Designing a minibinder for a transcription elongation factor regulatory protein

The target is a transcription elongation factor regulatory protein from Pseudomonadota, or possibly one domain of it.

Target sequence: MSVAFTKEESAETASETLLPDRPISSHPNLVTEAGLKALEAQLQQAREGYSAASTIEDVNERRRQAAGPMRDLRYFAERVRTAQLMPDPTSDETVAFGSTVTFSRDDGRVQTYRIVGEDEADPKLGSISYVSPVARVLMGKTIGDVVSVGDHELEIVAIS

Starting binder sequence: DRLSPEDRRRLAELRRQDEGIVERYVEGVLAEARRTGDLEAAVERQRQQLAELRRRIRDLYKASRSRAARDGYAEEYLKSAIEIQEFLEAIEQ

The predicted pose of the binder on its target:
């Protein structure tokens, strides 16, 4: 009699084949057209990675190579499924989702960001998430409005 | 939508005031900083001298009823902010 079961084997198998899920945001998944296309491309890349891993003959190596693609599949499938495609803004007089906003900081520096969805946002490339503190205070504002973020004031100087 | 004659005159005046403004700002800041040894104070004084012009442009933008006038005033408002930034970035290098 016995059911042989060890914590080491269970932990090792889980560790090699299943990575912790990436957190899913609780905010609405608003996306631009480019953002949706990028999500779909990332989902496809994860599918291709999983398929490539499935051709590996060694079972342990196959499981190791599949773990990342599998986690990405779960994340990007959910993000694509929940994506709400937003139209381009119809006005350059007020800040909306998808707007490009240029603002002047307290020190006179001028920055430009596009307000986009959470997955598309990359401040180094000139975009911020619509849920970020900066985007939240800019939403609905017009040229000449001054808003506060933390200890800083921002003045809107262009919207497009 | 076309600019009214009044808006056309106002934009032409603003554009003249903006002409050479970066050069004057640079000259004023450097001359004052050399005299006093305080670059930050000189920069702040020049910002204050420009603030009135920018307030006038902002007020004209917000009062405008036509898209063409709003676009023109918005362009001047942005240009003034960018010119100040370009000067400040050059000083930091």
């Amino acid at each position: 009699m016995s059911v042989a079961f060890t914590k080491e084997e269970s932990a090792e198998t889980a560790s090699e084949t299943l990575l912790p899920d990436r957190p899913i945001s609780s905010h609405p998944n608003l996306v631009t057209e480019a953002g949706l296309k990028a999500l779909e491309a990332q989902l496809q890349q994860a599918r291709e990675g999983y398929s490539a891993a499935s051709t590996i003959e060694d079972v342990n190596e196959r499981r190791r190579q599949a773990a990342g693609p599998m986690r990405d599949l779960r994340y990007f499938a959910e993000r694509v499924r929940t994506a709400q495609l937003m139209p381009d803004p119809t006005s350059d007089e007020t800040v909306a989702f998808g707007s490009t906003v240029t603002f002047s900081r307290d020190d006179g520096r001028v920055q430009t960001y596009r307000i986009v969805g959470e997955d598309e946002a990359d401040p180094k490339l000139g975009s911020i998430s619509y849920v970020s503190p900066v985007a939240r205070v800019l939403m609905g504002k017009t040229i000449g409005d001054v808003v506060s973020v933390g200890d800083h004031e921002l003045e809107i100087v262009a919207i497009s | 939508d076309r600019l009214s004659p009044e808006d056309r005159r106002r934009l032409a005046e603003l554009r003249r005031q903006d002409e050479g403004i970066v050069e004057r700002y640079v000259e004023g800041v450097l001359a004052e900083a050399r005299r006093t040894g305080d670059l930050e104070a000189a920069v702040e004084r020049q910002r204050q001298q420009l603030a009135e012009l920018r307030r006038r442009i902002r007020d004209l933008y917000k009062a405008s009823r036509s898209r063409a006038a709003r676009d023109g005033y918005a362009e001047e408002y942005l240009k003034s902010a960018i010119e100040i930034q370009e000067f400040l970035e050059a000083i930091e290098q």

Nothing here is measured: every structure and outcome is a computed prediction.

The first candidate makes the change Tyr77→Leu in the binder's fourth helix. The tyrosine lies against the target's Ile143, Gly144, Glu155 and Val157, and hydrogen-bonds to Glu155. Would you keep this candidate or drop it?

Result: Drop it; predicted binding suffers badly. The model finds no convincing way to seat the binder. Leucine has neither the ring nor the hydroxyl, and this particular design may be unable to spare their contacts. The starting design remains the incumbent, the best so far.

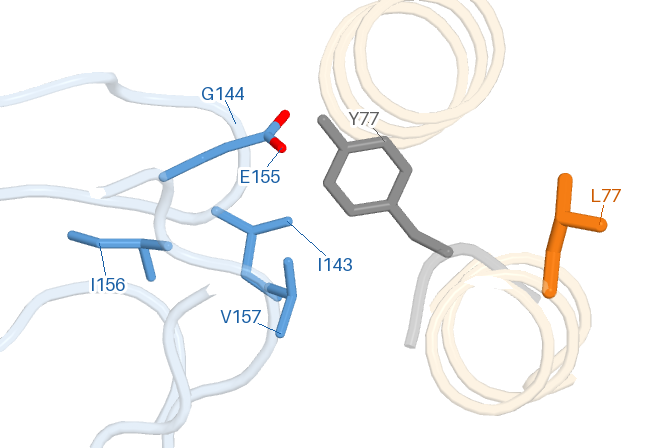
Tyr77→Leu overlaid on the earlier pose, with the old side chain gray, the new one orange, and target residues, including Ile143, Glu155 and Val157, blue. The close-ups each come from a single predicted structure, whose polar contacts are dashed; the description keeps to bonds found in a majority of the models.

Arg47, in the binder's third helix, just grazes the target's Asp106. What's the likely effect of Arg47→Gln?

Result: Likely a large loss in binding, with no reliable placement on the target. Charges attract without close contact, so the arginine may be helping through its pull on the target's acidic Asp106 and Asp107.

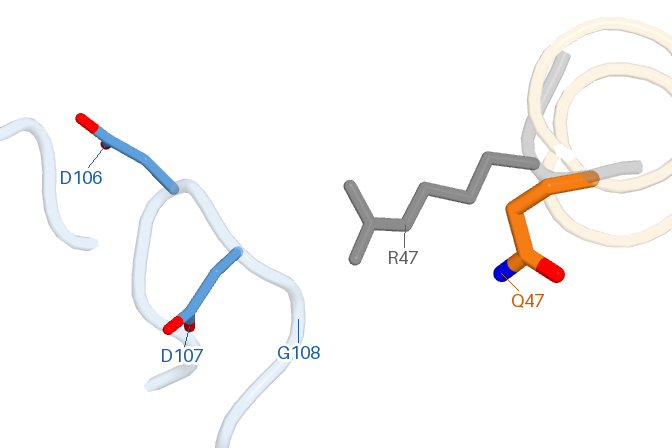
Arg47→Gln overlaid on the earlier pose, beside the target's Asp106, Asp107 and Gly108.

Asp71, in the binder's fourth helix, sits near another negative charge, the target's Asp92. Can the Asp71→Glu candidate out-bind the incumbent?

Result: Yes, it is predicted to, and it becomes the incumbent. Glu71 is still close to the target's Asp92, so the contacts don't explain the gain. Perhaps the longer side chain has more freedom to ease the repulsion.

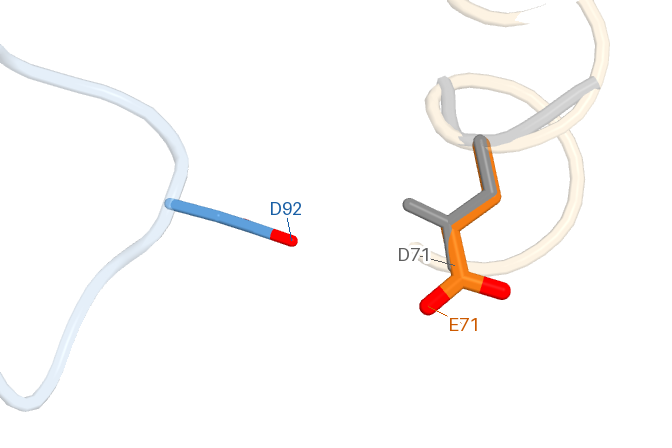
Asp71→Glu beside the target's Asp92.

Ala90, near the end of the binder's fourth helix, has no lasting contact with the target. Up, down or flat: how does Ala90→Leu affect binding?

Result: Down, and steeply, in the prediction. The binder's position becomes uncertain, and the contacts offer no explanation.

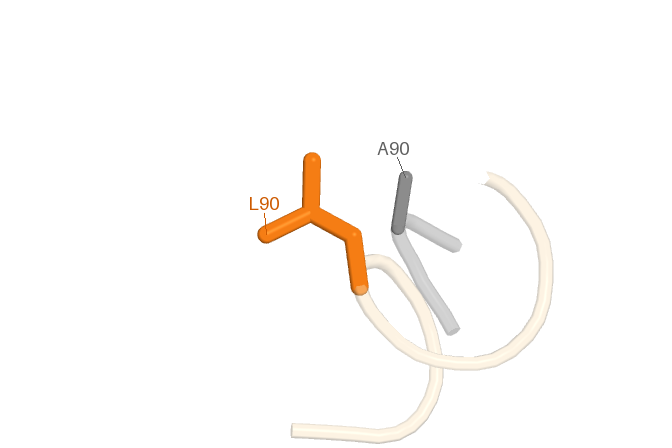
Ala90→Leu overlaid on the earlier pose, with no target residue near enough to draw.

Tyr77→Leu comes up again, now in a binder carrying Glu71. The tyrosine still touches the target's Ile143, Gly144 and Val157 and hydrogen-bonds to its Glu155. Does the change give the target a stronger partner than the incumbent?

Result: No, the model predicts a much weaker one and cannot place it reliably. Glu71 alone apparently does not make up for the lost tyrosine.

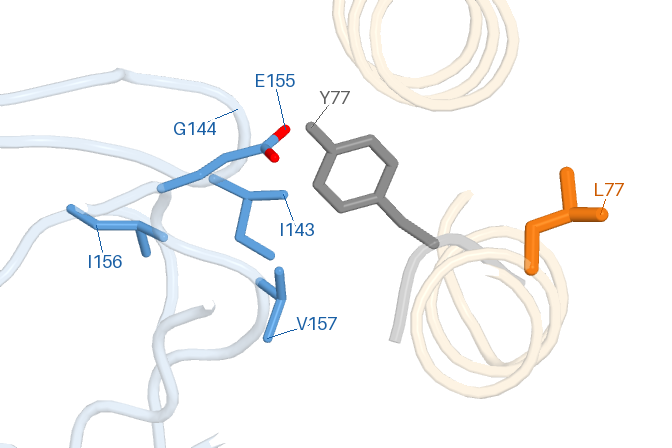
Tyr77→Leu overlaid on the earlier pose, near the target's Ile143, Gly144, Glu155 and Val157.

The next candidate combines Arg58→Gln, Tyr61→Phe and Tyr77→Phe. From the binder's third helix, Arg58 rests against the target's Gly144 and Tyr61 against its Ile143, while Tyr77 holds the contacts just described. What's your verdict: a help, a hindrance or neither?

Result: A serious hindrance to predicted binding, with no clear bound arrangement. A charge and both hydroxyls disappear, including the one that bonds to the target's Glu155. Any of these losses could be responsible.

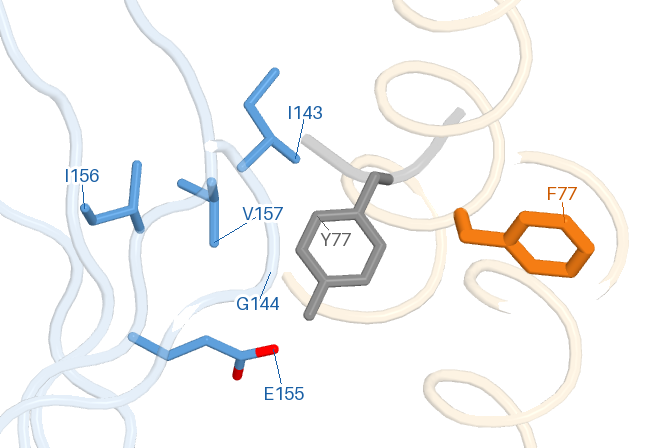
Tyr77→Phe overlaid on the earlier pose, facing the target's Ile143, Glu155 and Val157.

Now Tyr61→Phe is made alone, at the binder residue that leans on the target's Ile143. Would you keep it or drop it?

Result: Drop it; computed binding falls sharply, and the complex is no longer modelled with confidence. Phenylalanine keeps the ring, so the hydroxyl seems to matter, possibly because it suits the acidic target loop nearby, at Asp92 and Glu93.

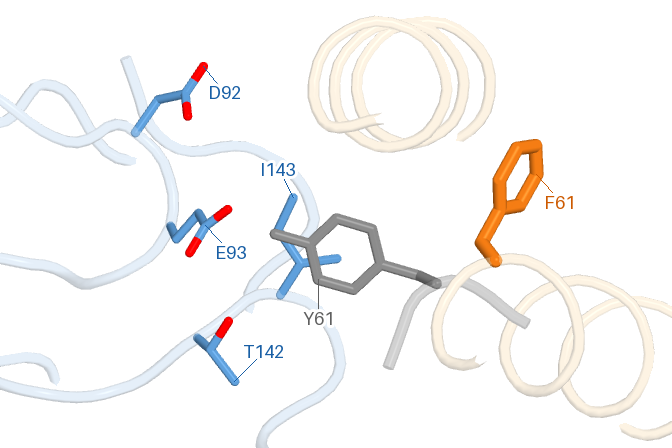
Tyr61→Phe overlaid on the earlier pose, with the target's Asp92, Glu93, Thr142 and Ile143.

The binder's Lys62 forms a salt bridge with the target's Asp145. Its Ala74 lightly brushes the target's Ile143 and Val157, and its Ile82 just reaches the target's Val110. What's the likely effect of Lys62→Arg, Ala74→Arg and Ile82→Tyr together?

Result: Likely a heavy loss in binding, and no dependable structure for the complex. All the new side chains are larger, and Arg74 would bring a charge to a hydrophobic patch. Crowding is plausible, though no single change can be blamed.

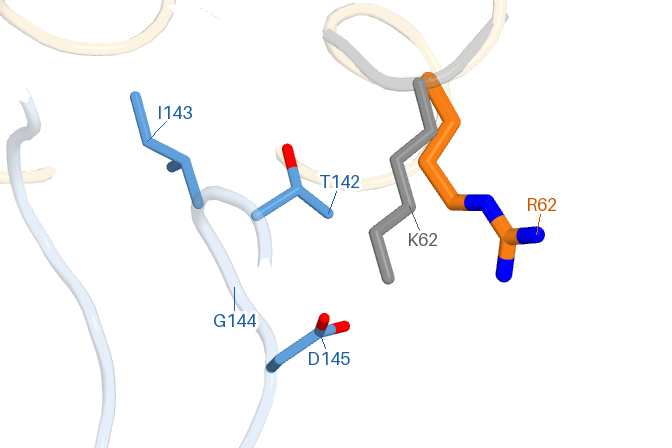
Lys62→Arg overlaid on the earlier pose, beside target residues Thr142 through Asp145.

Glu27, in the binder's second helix, makes no consistent contact with the target. Can the charge reversal Glu27→Arg out-bind the incumbent?

Result: No, it is predicted to fall short. Arg27 doesn't engage the target either, so any cause is probably indirect, such as a shifted balance of charges within the binder.

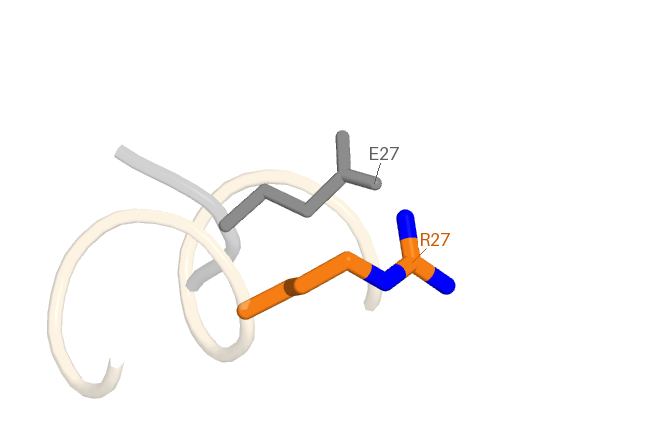
Glu27→Arg, with no target residue near enough to draw.

Tyr77→His, Gln85→Thr and Leu88→Tyr all fall in the binder's fourth helix. Tyr77 covers the target patch around Glu155 and Val157, Gln85 touches the target's Val110 and hydrogen-bonds to its backbone, and Leu88 skims the target's Asp107 and Gly108. Does binding go up, go down or stay flat?

Result: Far down, according to the model, which cannot settle on a placement. Threonine may be too short to reach the target backbone as glutamine does, but the other changes could matter as much.

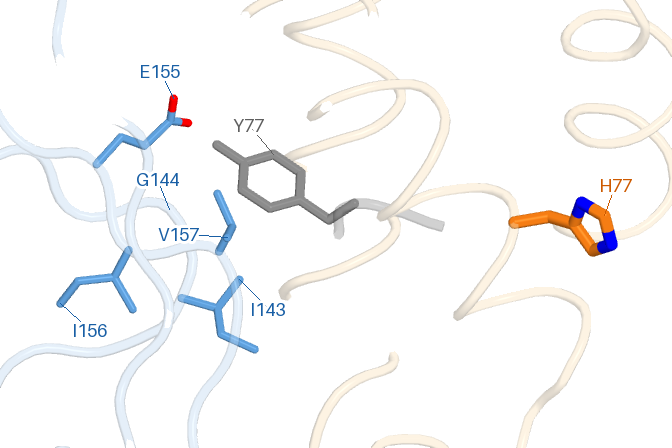
Tyr77→His overlaid on the earlier pose, near the target's Ile143, Glu155 and Val157.

The binder's Lys62 and Arg70 form salt bridges with the target's Asp145 and Glu93 respectively, and its Gln85 bonds to the backbone of the target's Val110. Do Lys62→Arg, Arg70→His and Gln85→Glu give the target a stronger partner?

Result: No, a far weaker one is predicted, with no trustworthy bound structure. Histidine is mostly uncharged, and glutamate trades a hydrogen-bond donor for a negative charge. Both seem ill suited to this acidic surface, though neither is tested alone.

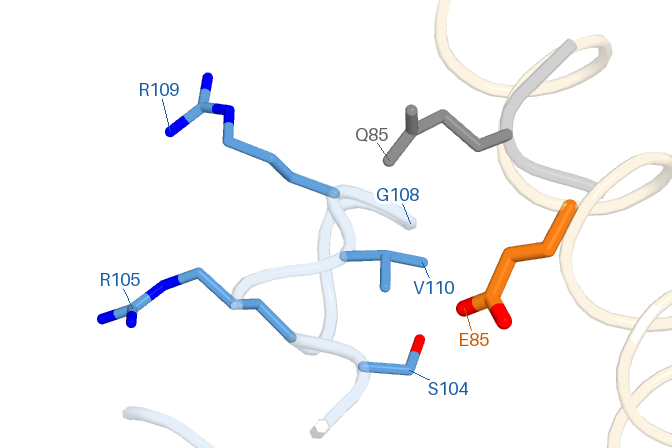
Gln85→Glu overlaid on the earlier pose, with the target's Ser104, Arg109 and Val110.

Another candidate brings together Leu30→Arg, Tyr77→Leu and Ile82→Leu. In the binder, Leu30 lies in the second helix without a regular target contact, Tyr77 spans the target's Ile143, Gly144, Glu155 and Val157, and Ile82 only grazes the target's Val110. Is this a help, a hindrance or neither?

Result: A help to predicted binding, and all three changes pass into the new incumbent. Leu77 rests on the target's Val157, Leu82 settles against its Val110, and Arg30 makes no lasting contact. Elsewhere, the binder's Tyr61 gains a hydrogen bond to the target's Glu93, and its Ala74 and Leu88 close in on the target's Ile143 and Gly108, while its Ala81 leaves Val157.

The fourth helix seems to sit a little differently. Since Tyr77→Leu alone does so poorly, Arg30, Leu82 or both presumably make this fit possible.

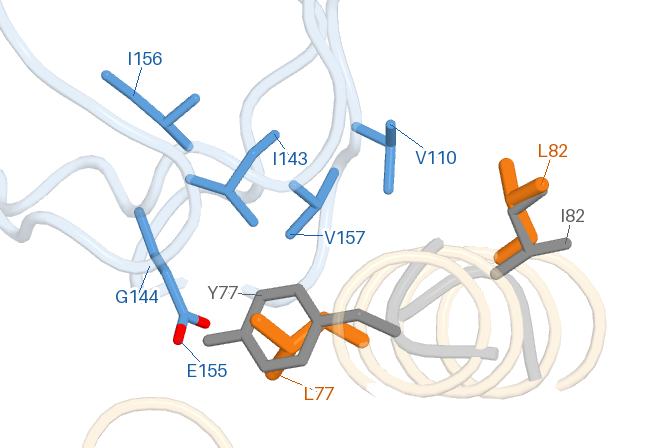
Tyr77→Leu and Ile82→Leu, with the target's Val110, Ile143, Glu155 and Val157.

Leu77→Tyr restores the binder's original residue where leucine now touches the target's Val157. Would you keep this candidate or drop it?

Result: Drop it; modelled binding suffers. The tyrosine recovers its old contacts and hydrogen bond, and the binder's Lys62 and Ala81 meet the target's Gly144 and Val157. But the binder's Arg54 loses its salt bridge to the target's Glu155, and its Ala74 and Leu78 come away from the target's Ile143 and Val157. Alongside Arg30 and Leu82, leucine is preferred, perhaps because it lets its neighbors fit more closely.

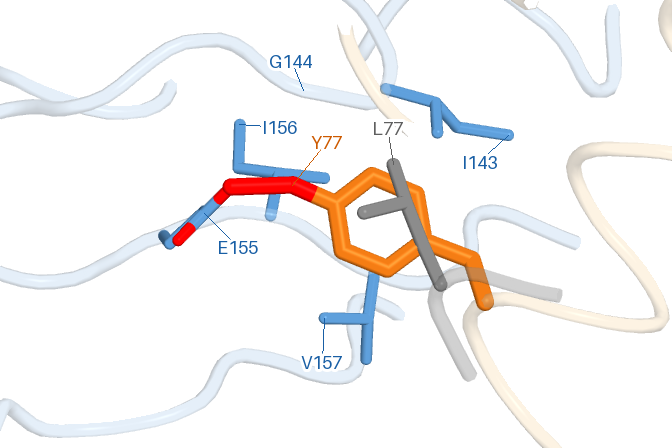
Leu77→Tyr beside the target's Ile143, Gly144, Glu155 and Val157.

The binder's Ala90 still has no stable contact with the target. What's the likely effect of Ala90→Leu on the present incumbent?

Result: Likely a gain in binding, and Leu90 is carried forward. It makes no regular target contact itself, but the binder's Lys62 and Ala81 now meet the target's Gly144 and Val157, while its Leu88 lets go of the target's Gly108. The effect looks indirect, and the contacts don't explain why the same change hurts the earlier design.

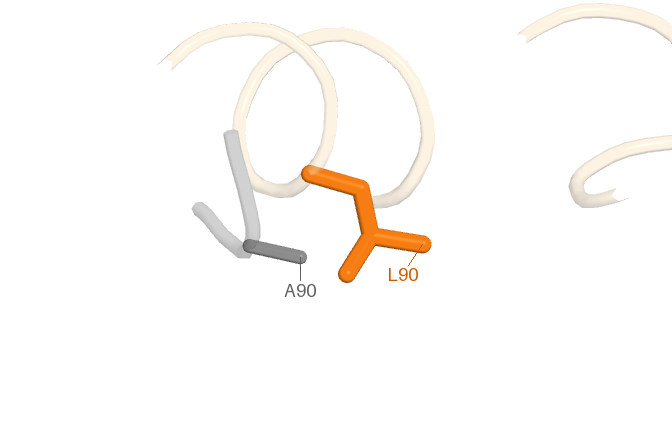
Ala90→Leu, with no target residue near enough to draw.

The binder's Tyr61 lies against the target's Ile143, its Arg70 pairs with the target's Glu93, and its Leu77 touches the target's Val157. Can a candidate with Tyr61→Arg, Arg70→Glu and Leu77→Ile out-bind the incumbent?

Result: No, it falls far short in the prediction, and its position on the target is unresolved. Glu70 would turn a salt bridge into repulsion, although losing the aromatic ring or moving the leucine's branch point may also contribute.

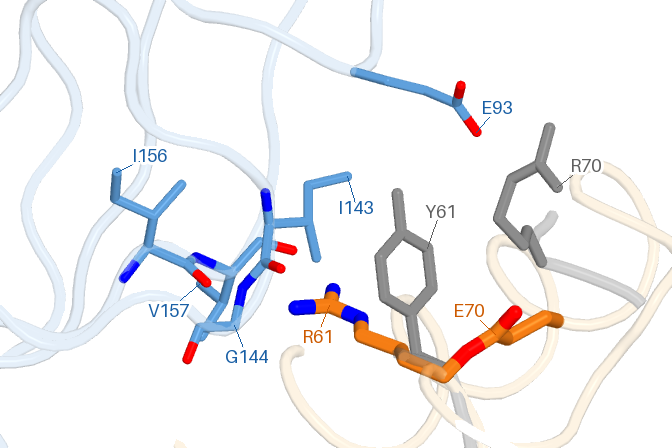
Tyr61→Arg and Arg70→Glu overlaid on the earlier pose, with the target's Glu93, Ile143 and Val157.

The best design overall carries Leu30→Arg, Asp71→Glu, Tyr77→Leu, Ile82→Leu and Ala90→Leu. It is predicted to bind far better than the start, with a confidently modelled interface.

Final binder sequence: DRLSPEDRRRLAELRRQDEGIVERYVEGVRAEARRTGDLEAAVERQRQQLAELRRRIRDLYKASRSRAAREGYAEELLKSALEIQEFLELIEQ

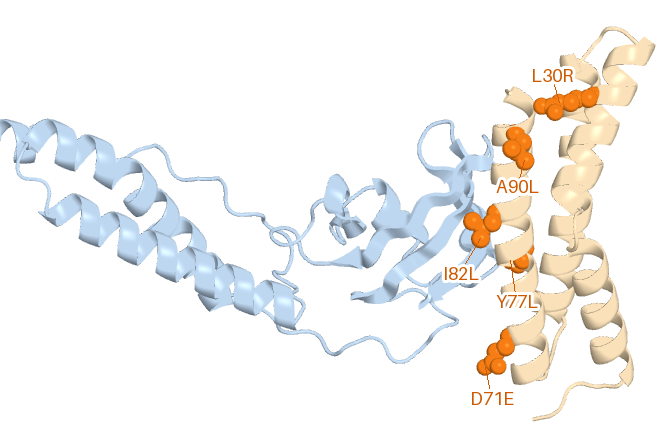
The final complex, with the target pale blue, the binder pale orange, and side chains that differ from the start as orange spheres.

The predictions favor a binder whose third and fourth helices meet the target's acidic residues with positive charges: Arg54 and Arg58 for the target's Glu155, Lys62 for its Asp145, Arg67 for its Asp92 and Arg70 for its Glu93. They also favor binder Arg47, which ends up bonded to the target's Asp106 backbone, over glutamine, and Glu71 over aspartate.

For the target's hydrophobic residues, they favor small to medium nonpolar side chains: the binder's Ala74 on Ile143, Leu77 and Ala81 on Val157, Leu78 on Ala158 and Leu82 on Val110. The binder's Tyr61 adds a ring against the target's Ile143, and its Gln85 bonds to the target's backbone at Val110.

The predictions argue against removing the binder's Tyr61 hydroxyl or reversing the charge of its Glu27. Less certainly, since these changes come in groups, they discourage bulk at binder positions 74 and 82, losing the positive charge at 70, and replacing Gln85. Leucine at 77 and at 90 is favored only in designs that carry Arg30 and Leu82, so those choices are best kept together.